The starting design was an antibody Fv set against a largely helical face of an HPt domain-containing protein from Bacteroidota. All structures and binding outcomes described here were computed, and none was measured.

Target sequence: MTLKSKLDFRYLETMAAGDPKTIKTLLEGLRSELRDDLPRARLLLQAKDWAGLERFCHHFKSTLSFSGHAALVAANESLWKIAKQQGKSSTDTDALLKKMEQYANLVTQEVNRLLKNS

Starting design: VH: EVQLQQSGPELEKPGASVKISCMASGYTVTDYEMNWVKQSNGKSLEWIGNIDFSIGAARYNQKFKDKATLTVDKSSSTAYMQLKSLTSEDSAVYYCAREYYEDDGPSYLDYWGQGTSVTVSS VL: DIVMTQSPATLSVTPGDRVSLSCRASQSVAERLHWYQQKSHESPRLLIKYFSQSGIPSRFSGSGSGSDFTLSINSVEPEDVGVYYCQNHHLFLLTFGSGTKLEIK

Folding the sequences together gives this model.
């Protein structure tokens, strides 16, 4: 099964071996993790818990590999690198996280559309 | 030097709740996440979830989401797991274990507590 | 969900034997998989991590990729008796294999 989307879901499709039920399960899992896990990053950043933020970005990487959104994947990697350097960066980390939140909303909207049209 | 000291054995009745503790020493607890693992009668290990000491945020294996509650007390470097509505299927040894990873590699559990036996009488 | 199946369930050997313990994932995973050893009446301990093997006897080695992984012991010693578990990390979920018991004949 091949998803019709502006996002690149080829990795998700490969890990599902093209099985429609598995694709649906992975899409639902992606949506749940974007909703439930991403707010933790905001709390960690506000607390300036750089070790916690590094761990968050590490865990979130697995979820984002299914997202089909290259800019979201890259933003998470950038945030991970900032956290590893304990916040020492010229990058505005709040703006970066806001961008990640916006990208996650776009991914969620696309997932909802795909699940609706299944 | 890293040590995870768990609370002692528990014997409980069906329907009761139990709270297991895991006191960490030898490292900065806010730098790592604490995990909980179930082992039933020497069978395969099951991951229950993990928790961050800094903000108390927990993640759960969906199988255990309605069974287990993970909490932490940062000031005492102690993690807790509460199991509710106990049945005989909850009889097991429960481990706390510290989570680590290297670079972009998958997580693993590098130090384990000694285990806490929970027995639910029929 | 990923299921990690280990075979054989029990492996009876003679000291000095070369042995292989298999771990198979129900779907393709990253080539990064960890192994744990649990001796009788002890908690599990990390044996092999995916890109670092320091601190373990050289007779232990890990190999594999995709969905098929192997723990090899090139000359079994009596102290190696115990249960061996593979572990994978996927979508926040840590998944353990069913375990292989290694025992001496």
């Amino acid at each position: 099964m091949t998803l019709k989307s502006k996002l690149d879901f080829r990795y998700l499709e490969t890990m599902a071996a093209g099985d429609p039920k598995t694709i649906k399960t992975l899409l639902e899992g992606l949506r749940s993790e974007l909703r439930d896990d991403l707010p933790r990053a905001r709390l960690l950043l506000q607390a300036k818990d750089w070790a916690g933020l590094e761990r968050f970005c590490h865990h979130f990487k697995s979820t984002l590999s299914f997202s089909g959104h290259a800019a979201l994947v890259a933003a998470n990697e950038s945030l991970w690198k900032i956290a590893k350097q304990q916040g020492k960066s010229s990058t505005d980390t709040d703006a970066l996280l806001k961008k990640m939140e916006q990208y996650a909303n776009l991914v969620t909207q696309e997932v909802n559309r795909l699940l609706k049209n299944s | 030097e890293v040590q995870l000291q768990q609370s002692g054995p528990e014997l409980e009745k069906p329907g009761a709740s139990v709270k297991i503790s895991c006191m960490a020493s030898g490292y900065t607890v806010t730098d790592y996440e604490m995990n909980w693992v179930k082992q039933s009668n020497g069978k395969s290990l099951e991951w229950i979830g993990n928790i961050d000491f800094s903000i108390g945020a927990a993640r759960y294996n969906q199988k255990f989401k309605d069974k287990a509650t993970l909490t932490v007390d940062k000031s005492s470097s102690t993690a807790y797991m509460q199991l509710k509505s106990l049945t005989s299927e909850d009889s097991a040894v429960y481990y706390c274990a510290r989570e680590y990873y290297e670079d972009d590699g998958p997580s693993y559990l590098d130090y384990w507590g000694q285990g806490t036996s929970v027995t639910v009488s029929s | 969900d990923i299921v990690m199946t280990q075979s054989p369930a029990t492996l009876s050997v003679t000291p000095g034997d070369r042995v292989s313990l298999s771990c198979r994932a129900s779907q393709s995973v990253a080539e990064r998989l960890h192994w744990y050893q649990q001796k009788s009446h002890e908690s599990p301990r990390l044996l092999i991590k995916y890109f670092s093997q320091s601190g373990i006897p050289s007779r232990f080695s890990g190999s594999g990729s995709g969905s098929d992984f192997t723990l090899s012991i090139n000359s079994v010693e009596p102290e190696d008796v115990g249960v061996y578990y593979c572990q994978n990390h996927h979508l926040f979920l840590l998944t353990f294999g069913s375990g292989t018991k290694l025992e001496i004949k």

Residues are numbered sequentially along each chain. The heavy chain surrounded target R55, with salt bridges from its E33 and D52, backbone hydrogen bonds from T30 and D31, and packing from Y101. Heavy-chain I55 lay against target L43 and L44, while heavy-chain R59 and D104 paired with target D37 and K61, respectively. Light-chain H90, L91 and F92 together covered target E33, T63 and F66. Each variant was compared with its parent, the best design up to that point.

## Variant 1

Heavy-chain Y101I/S107N with light-chain F92H was a poorer predicted binder and was dropped. In the parent, heavy-chain Y101 rested on target R55 and H58, heavy-chain S107 grazed the target, and light-chain F92 lay against target E33. Replacing two large aromatic side chains may have cost packing, but the variant could not be placed reliably enough to tell.

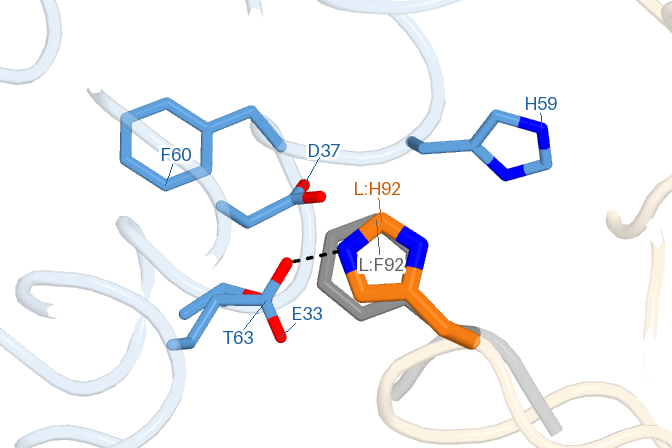
Light-chain F92H, with the old side chain in gray, the new one in orange, and target residues including E33, H59 and T63 in blue. Dashes in these pictures mark polar contacts in a single prediction; the text follows the consensus of the predictions, so the two can differ.

## Variant 2

Heavy-chain A57L with light-chain H90N/L91S was predicted to boost binding and became the parent. Heavy-chain L57 stayed against target R40, while the smaller light-chain residues gave up steady contact with target T63 and F66. New packing appeared elsewhere: heavy-chain D104 on target W80, and light-chain A30 and F92 on target M15 and G29. The trimmed loop may have let the Fv settle differently, though no single edit could be credited.

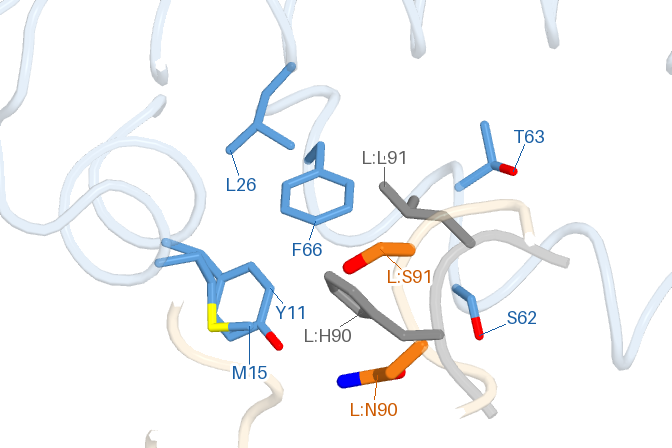
Light-chain H90N/L91S with target S62, T63 and F66.

## Variant 3

Heavy-chain D52P with light-chain S28T/N90Q came out behind in the prediction. Light-chain T28 still hydrogen-bonded to target M15, and light-chain Q90 only brushed the surface. The proline gave up a salt bridge to target R55, which also lost its bond to heavy-chain T30. Removing those contacts with little in return from proline was a plausible cause.

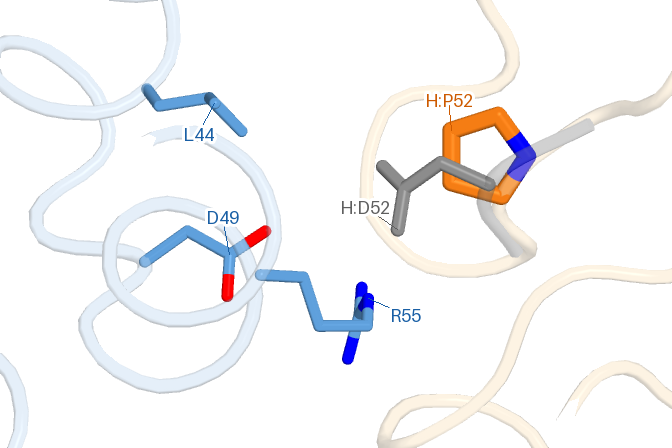
Heavy-chain D52P with target L44, D49 and R55.

## Variant 4

Heavy-chain D52N/S54Y/L57A was strongly disfavored by the calculation. The edits removed a charge paired with target R55, put a bulky ring where serine had bonded to target D49, and shortened the side chain on target R40. No dependable pose emerged to show which mattered.

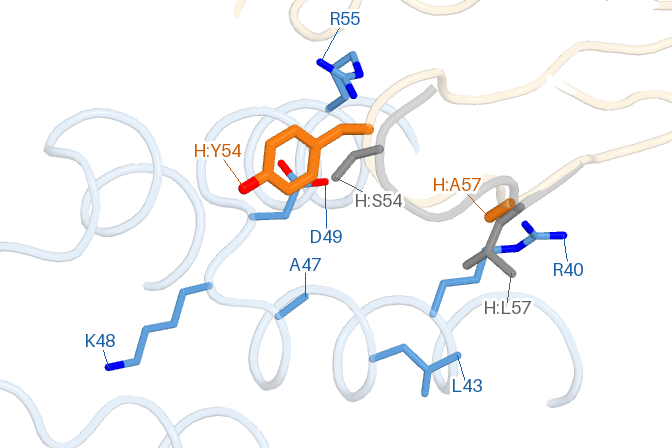
Heavy-chain S54Y/L57A, laid onto the parent's pose, with target R40, L43 and D49.

## Variant 5

Heavy-chain I55L was computed to be favorable and was carried forward. Leucine kept the contacts with target L43 and L44 and also reached A47. It branches farther from the backbone than isoleucine, a shape that probably fitted this hydrophobic patch better.

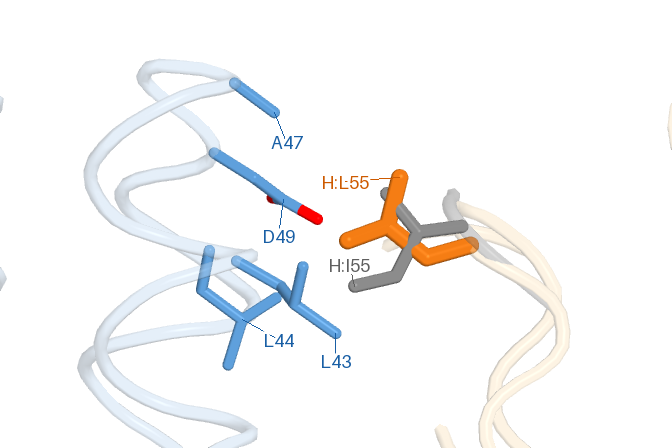
Heavy-chain I55L with target L43, L44 and A47.

## Variant 6

Light-chain A30G left predicted binding about the same and was not kept. Both residues only skimmed target M15, suggesting that the methyl group contributed little. A backbone hydrogen bond gained between light-chain S28 and target M15 brought no clear advantage.

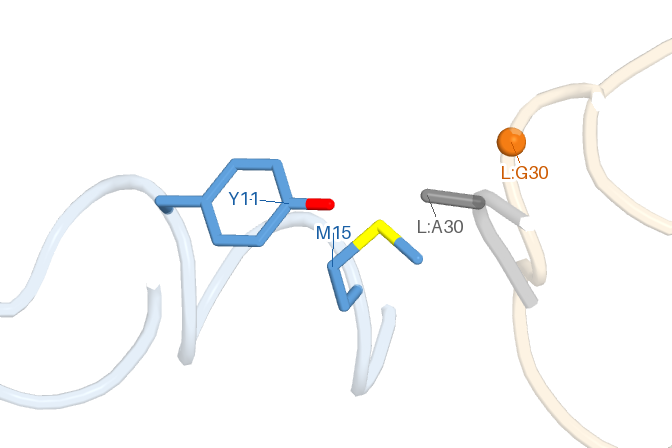
Light-chain A30G with target Y11 and M15.

## Variant 7

Heavy-chain S54G was predicted to diminish binding, so the parent stood. Glycine lacked the hydroxyl that had bonded to target D49, and losing that bond without a replacement was the likely cost. Farther away, light-chain F92 lost contact with target T63.

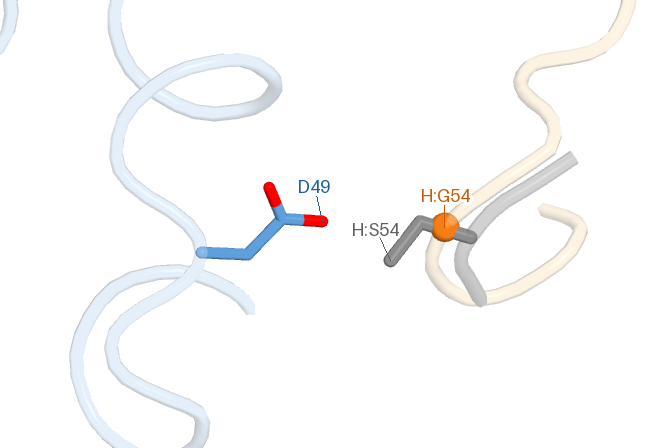
Heavy-chain S54G with target D49.

## Variant 8

Heavy-chain T28D/D52Y with light-chain A30G came out far behind in the prediction. Heavy-chain D52, which in this parent no longer bridged to target R55, sat near the like charge of target D49. Tyrosine instead packed against target L44, D49 and G52 and hydrogen-bonded to the latter two. However, heavy-chain T30, L57 and R59 lost contacts with target R55, L44 and H59, respectively. The other two edited positions made little or no contact, and the size of the drop remained unexplained.

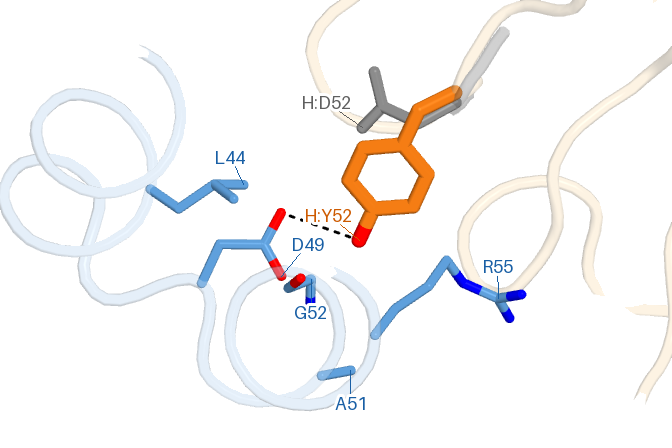
Heavy-chain D52Y with target L44, D49 and G52.

## Variant 9

Heavy-chain D52Y/S107T with light-chain A30G was computed to be unfavorable. Tyrosine made the same contacts as in variant 8, heavy-chain T107 gained packing on target H59, and light-chain G30 remained peripheral. The same three heavy-chain contacts disappeared, suggesting that the ring was accommodated at its neighbors' expense.

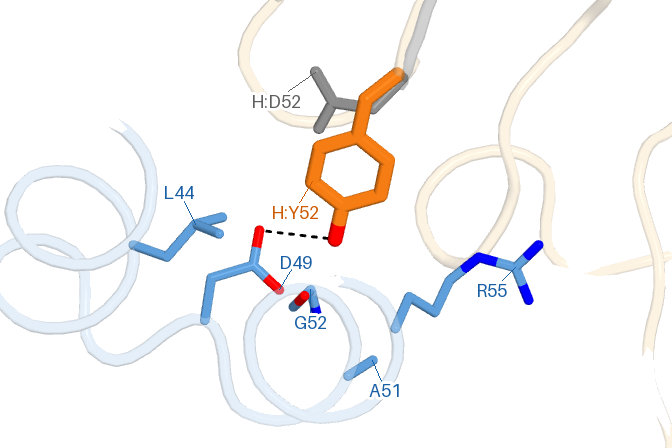
Heavy-chain D52Y with target D49, A51, G52 and R55.

## Variant 10

Heavy-chain D31T with light-chain A30L/F92T was a much poorer predicted binder. Heavy-chain T31 retained the backbone bond to target R55, and light-chain L30 gained packing on target Y11 and M15. In the parent, however, light-chain F92 now nestled among target L26, G29, L30, E33, T63 and F66. Threonine offered only a hydrogen bond to E33, probably a poor exchange for that broad packing.

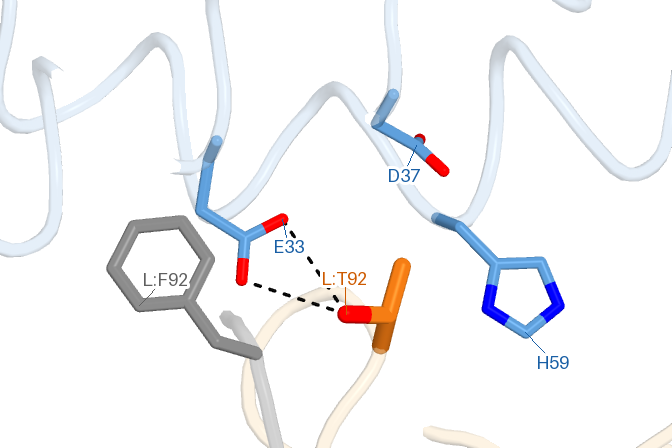
Light-chain F92T, with the parent laid onto the new pose, beside target E33, D37 and H59.

## Variant 11

Light-chain S28Y/S91Q/F92I was predicted to diminish binding sharply. The tyrosine lay more fully on target M15 than serine had, and the glutamine still engaged target S62 and F66. Isoleucine kept only target E33 among the phenylalanine's partners, suggesting that hydrophobicity could not substitute for the ring's reach and flat shape.

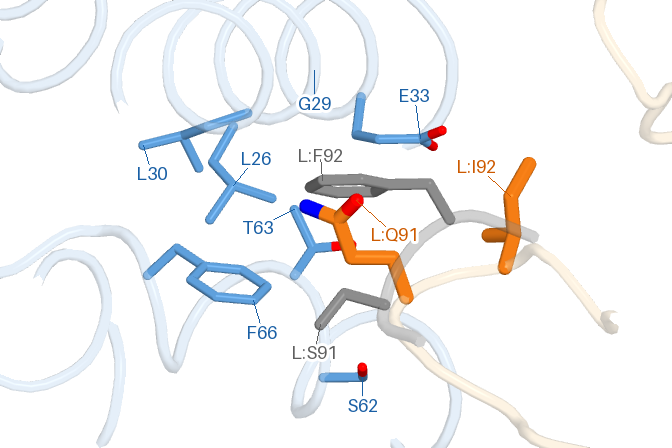
Light-chain S91Q/F92I with target L26, L30, E33, S62 and F66.

## Variant 12

Heavy-chain Y32Q/S54K/L57M was disfavored by the calculation. Lysine replaced the hydrogen bond to target D49 with a salt bridge, methionine added target L43, and glutamine remained as marginal as the tyrosine before it. Meanwhile heavy-chain E33 lost its salt bridge to target R55, and heavy-chain L55 and R59 each lost some packing. Those losses may have outweighed the local gains.

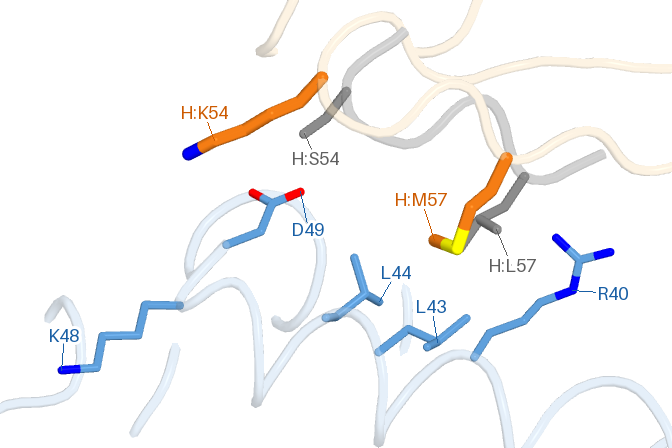
Heavy-chain S54K/L57M with target R40, L43, L44 and D49.

## Variant 13

Heavy-chain D31G/R59Q with light-chain S91G was computed to be highly unfavorable. Heavy-chain G31 preserved the backbone bond to target R55. The glutamine removed a like charge beside target R40 but sacrificed the salt bridge to target D37 and packing on H59. Light-chain G91 traded packing on target S62 and F66 for a backbone bond to H59, and light-chain F92 slipped off target L26, G29 and L30. Either region could have driven the decline.

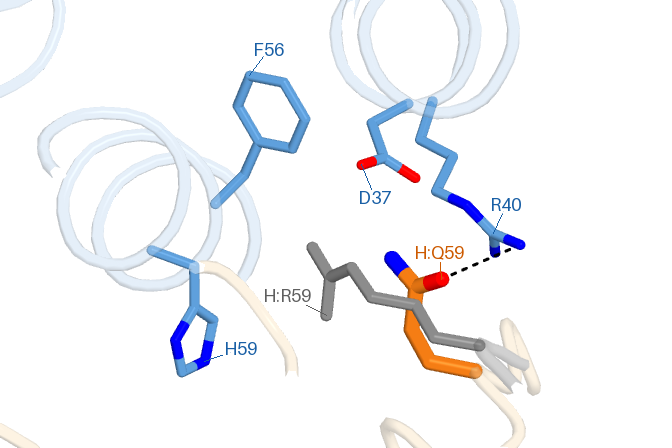
Heavy-chain R59Q with target D37, R40 and H59.

## Variant 14

Heavy-chain D52Y/S54G/L109F came out ahead in the prediction and was kept. Tyrosine again replaced the like-charge pairing with packing on target L44, D49 and G52, and its hydrogen bond to D49 stood in for the serine's. Light-chain S91 gained bonds to target T63. Target R55 lost its backbone bonds to heavy-chain T30 and D31 but gained one to heavy-chain E99.

Unlike in variants 8 and 9, heavy-chain L57 and R59 held their packing. Glycine, disfavored alone, may have given the loop room or flexibility to seat the tyrosine. Heavy-chain position 109 made no steady target contact before or after, though an indirect contribution could not be excluded.

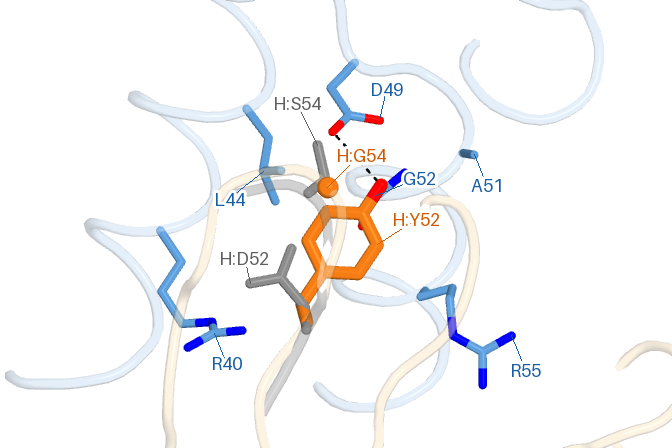
Heavy-chain D52Y/S54G with target L44, D49, G52 and R55.

## The final design and the target's preferences

Variant 14 was the best overall and a far better predicted binder than the start, with a confidently modelled interface. It carried heavy-chain D52Y/S54G/I55L/A57L/L109F and light-chain H90N/L91S.

Final design: VH: EVQLQQSGPELEKPGASVKISCMASGYTVTDYEMNWVKQSNGKSLEWIGNIYFGLGLARYNQKFKDKATLTVDKSSSTAYMQLKSLTSEDSAVYYCAREYYEDDGPSYFDYWGQGTSVTVSS VL: DIVMTQSPATLSVTPGDRVSLSCRASQSVAERLHWYQQKSHESPRLLIKYFSQSGIPSRFSGSGSGSDFTLSINSVEPEDVGVYYCQNHNSFLLTFGSGTKLEIK

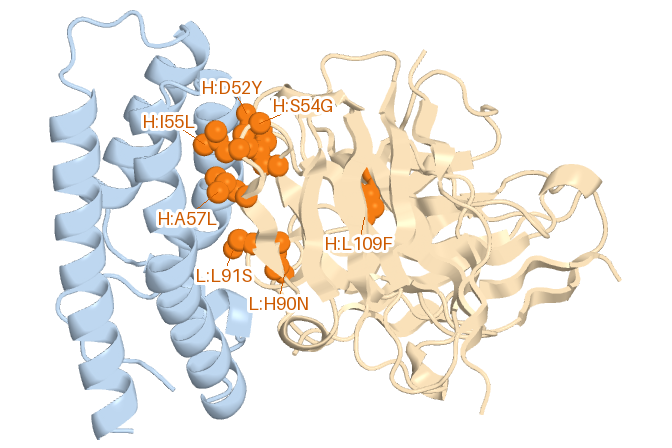
The final complex, with the target in pale blue, the binder in pale orange, and side chains that differ from the start as orange spheres.

On the heavy chain, the predictions favored leucines at 55 and 57 over target R40, L44 and A47, with the clearest evidence at 55. They favored tyrosine at heavy-chain 52 only in the combination that included glycine at 54. Around this patch, the best design retained three salt bridges, from heavy-chain E33, R59 and D104 to target R55, D37 and K61, along with the heavy-chain Y101 ring on target R55 and H58. On the light chain, the predictions favored phenylalanine at 92, spanning target G29, L30, E33, T63 and F66, beside small polar residues at light-chain 90 and 91.

The calculations argued against replacing light-chain F92, neutralizing heavy-chain R59, putting large residues at heavy-chain 54, or leaving target D49 without a hydrogen-bond partner. Most of these lessons came from combined edits and remain inferences, but added contacts were generally disfavored when they came at the expense of the aromatic packing or the retained salt bridges.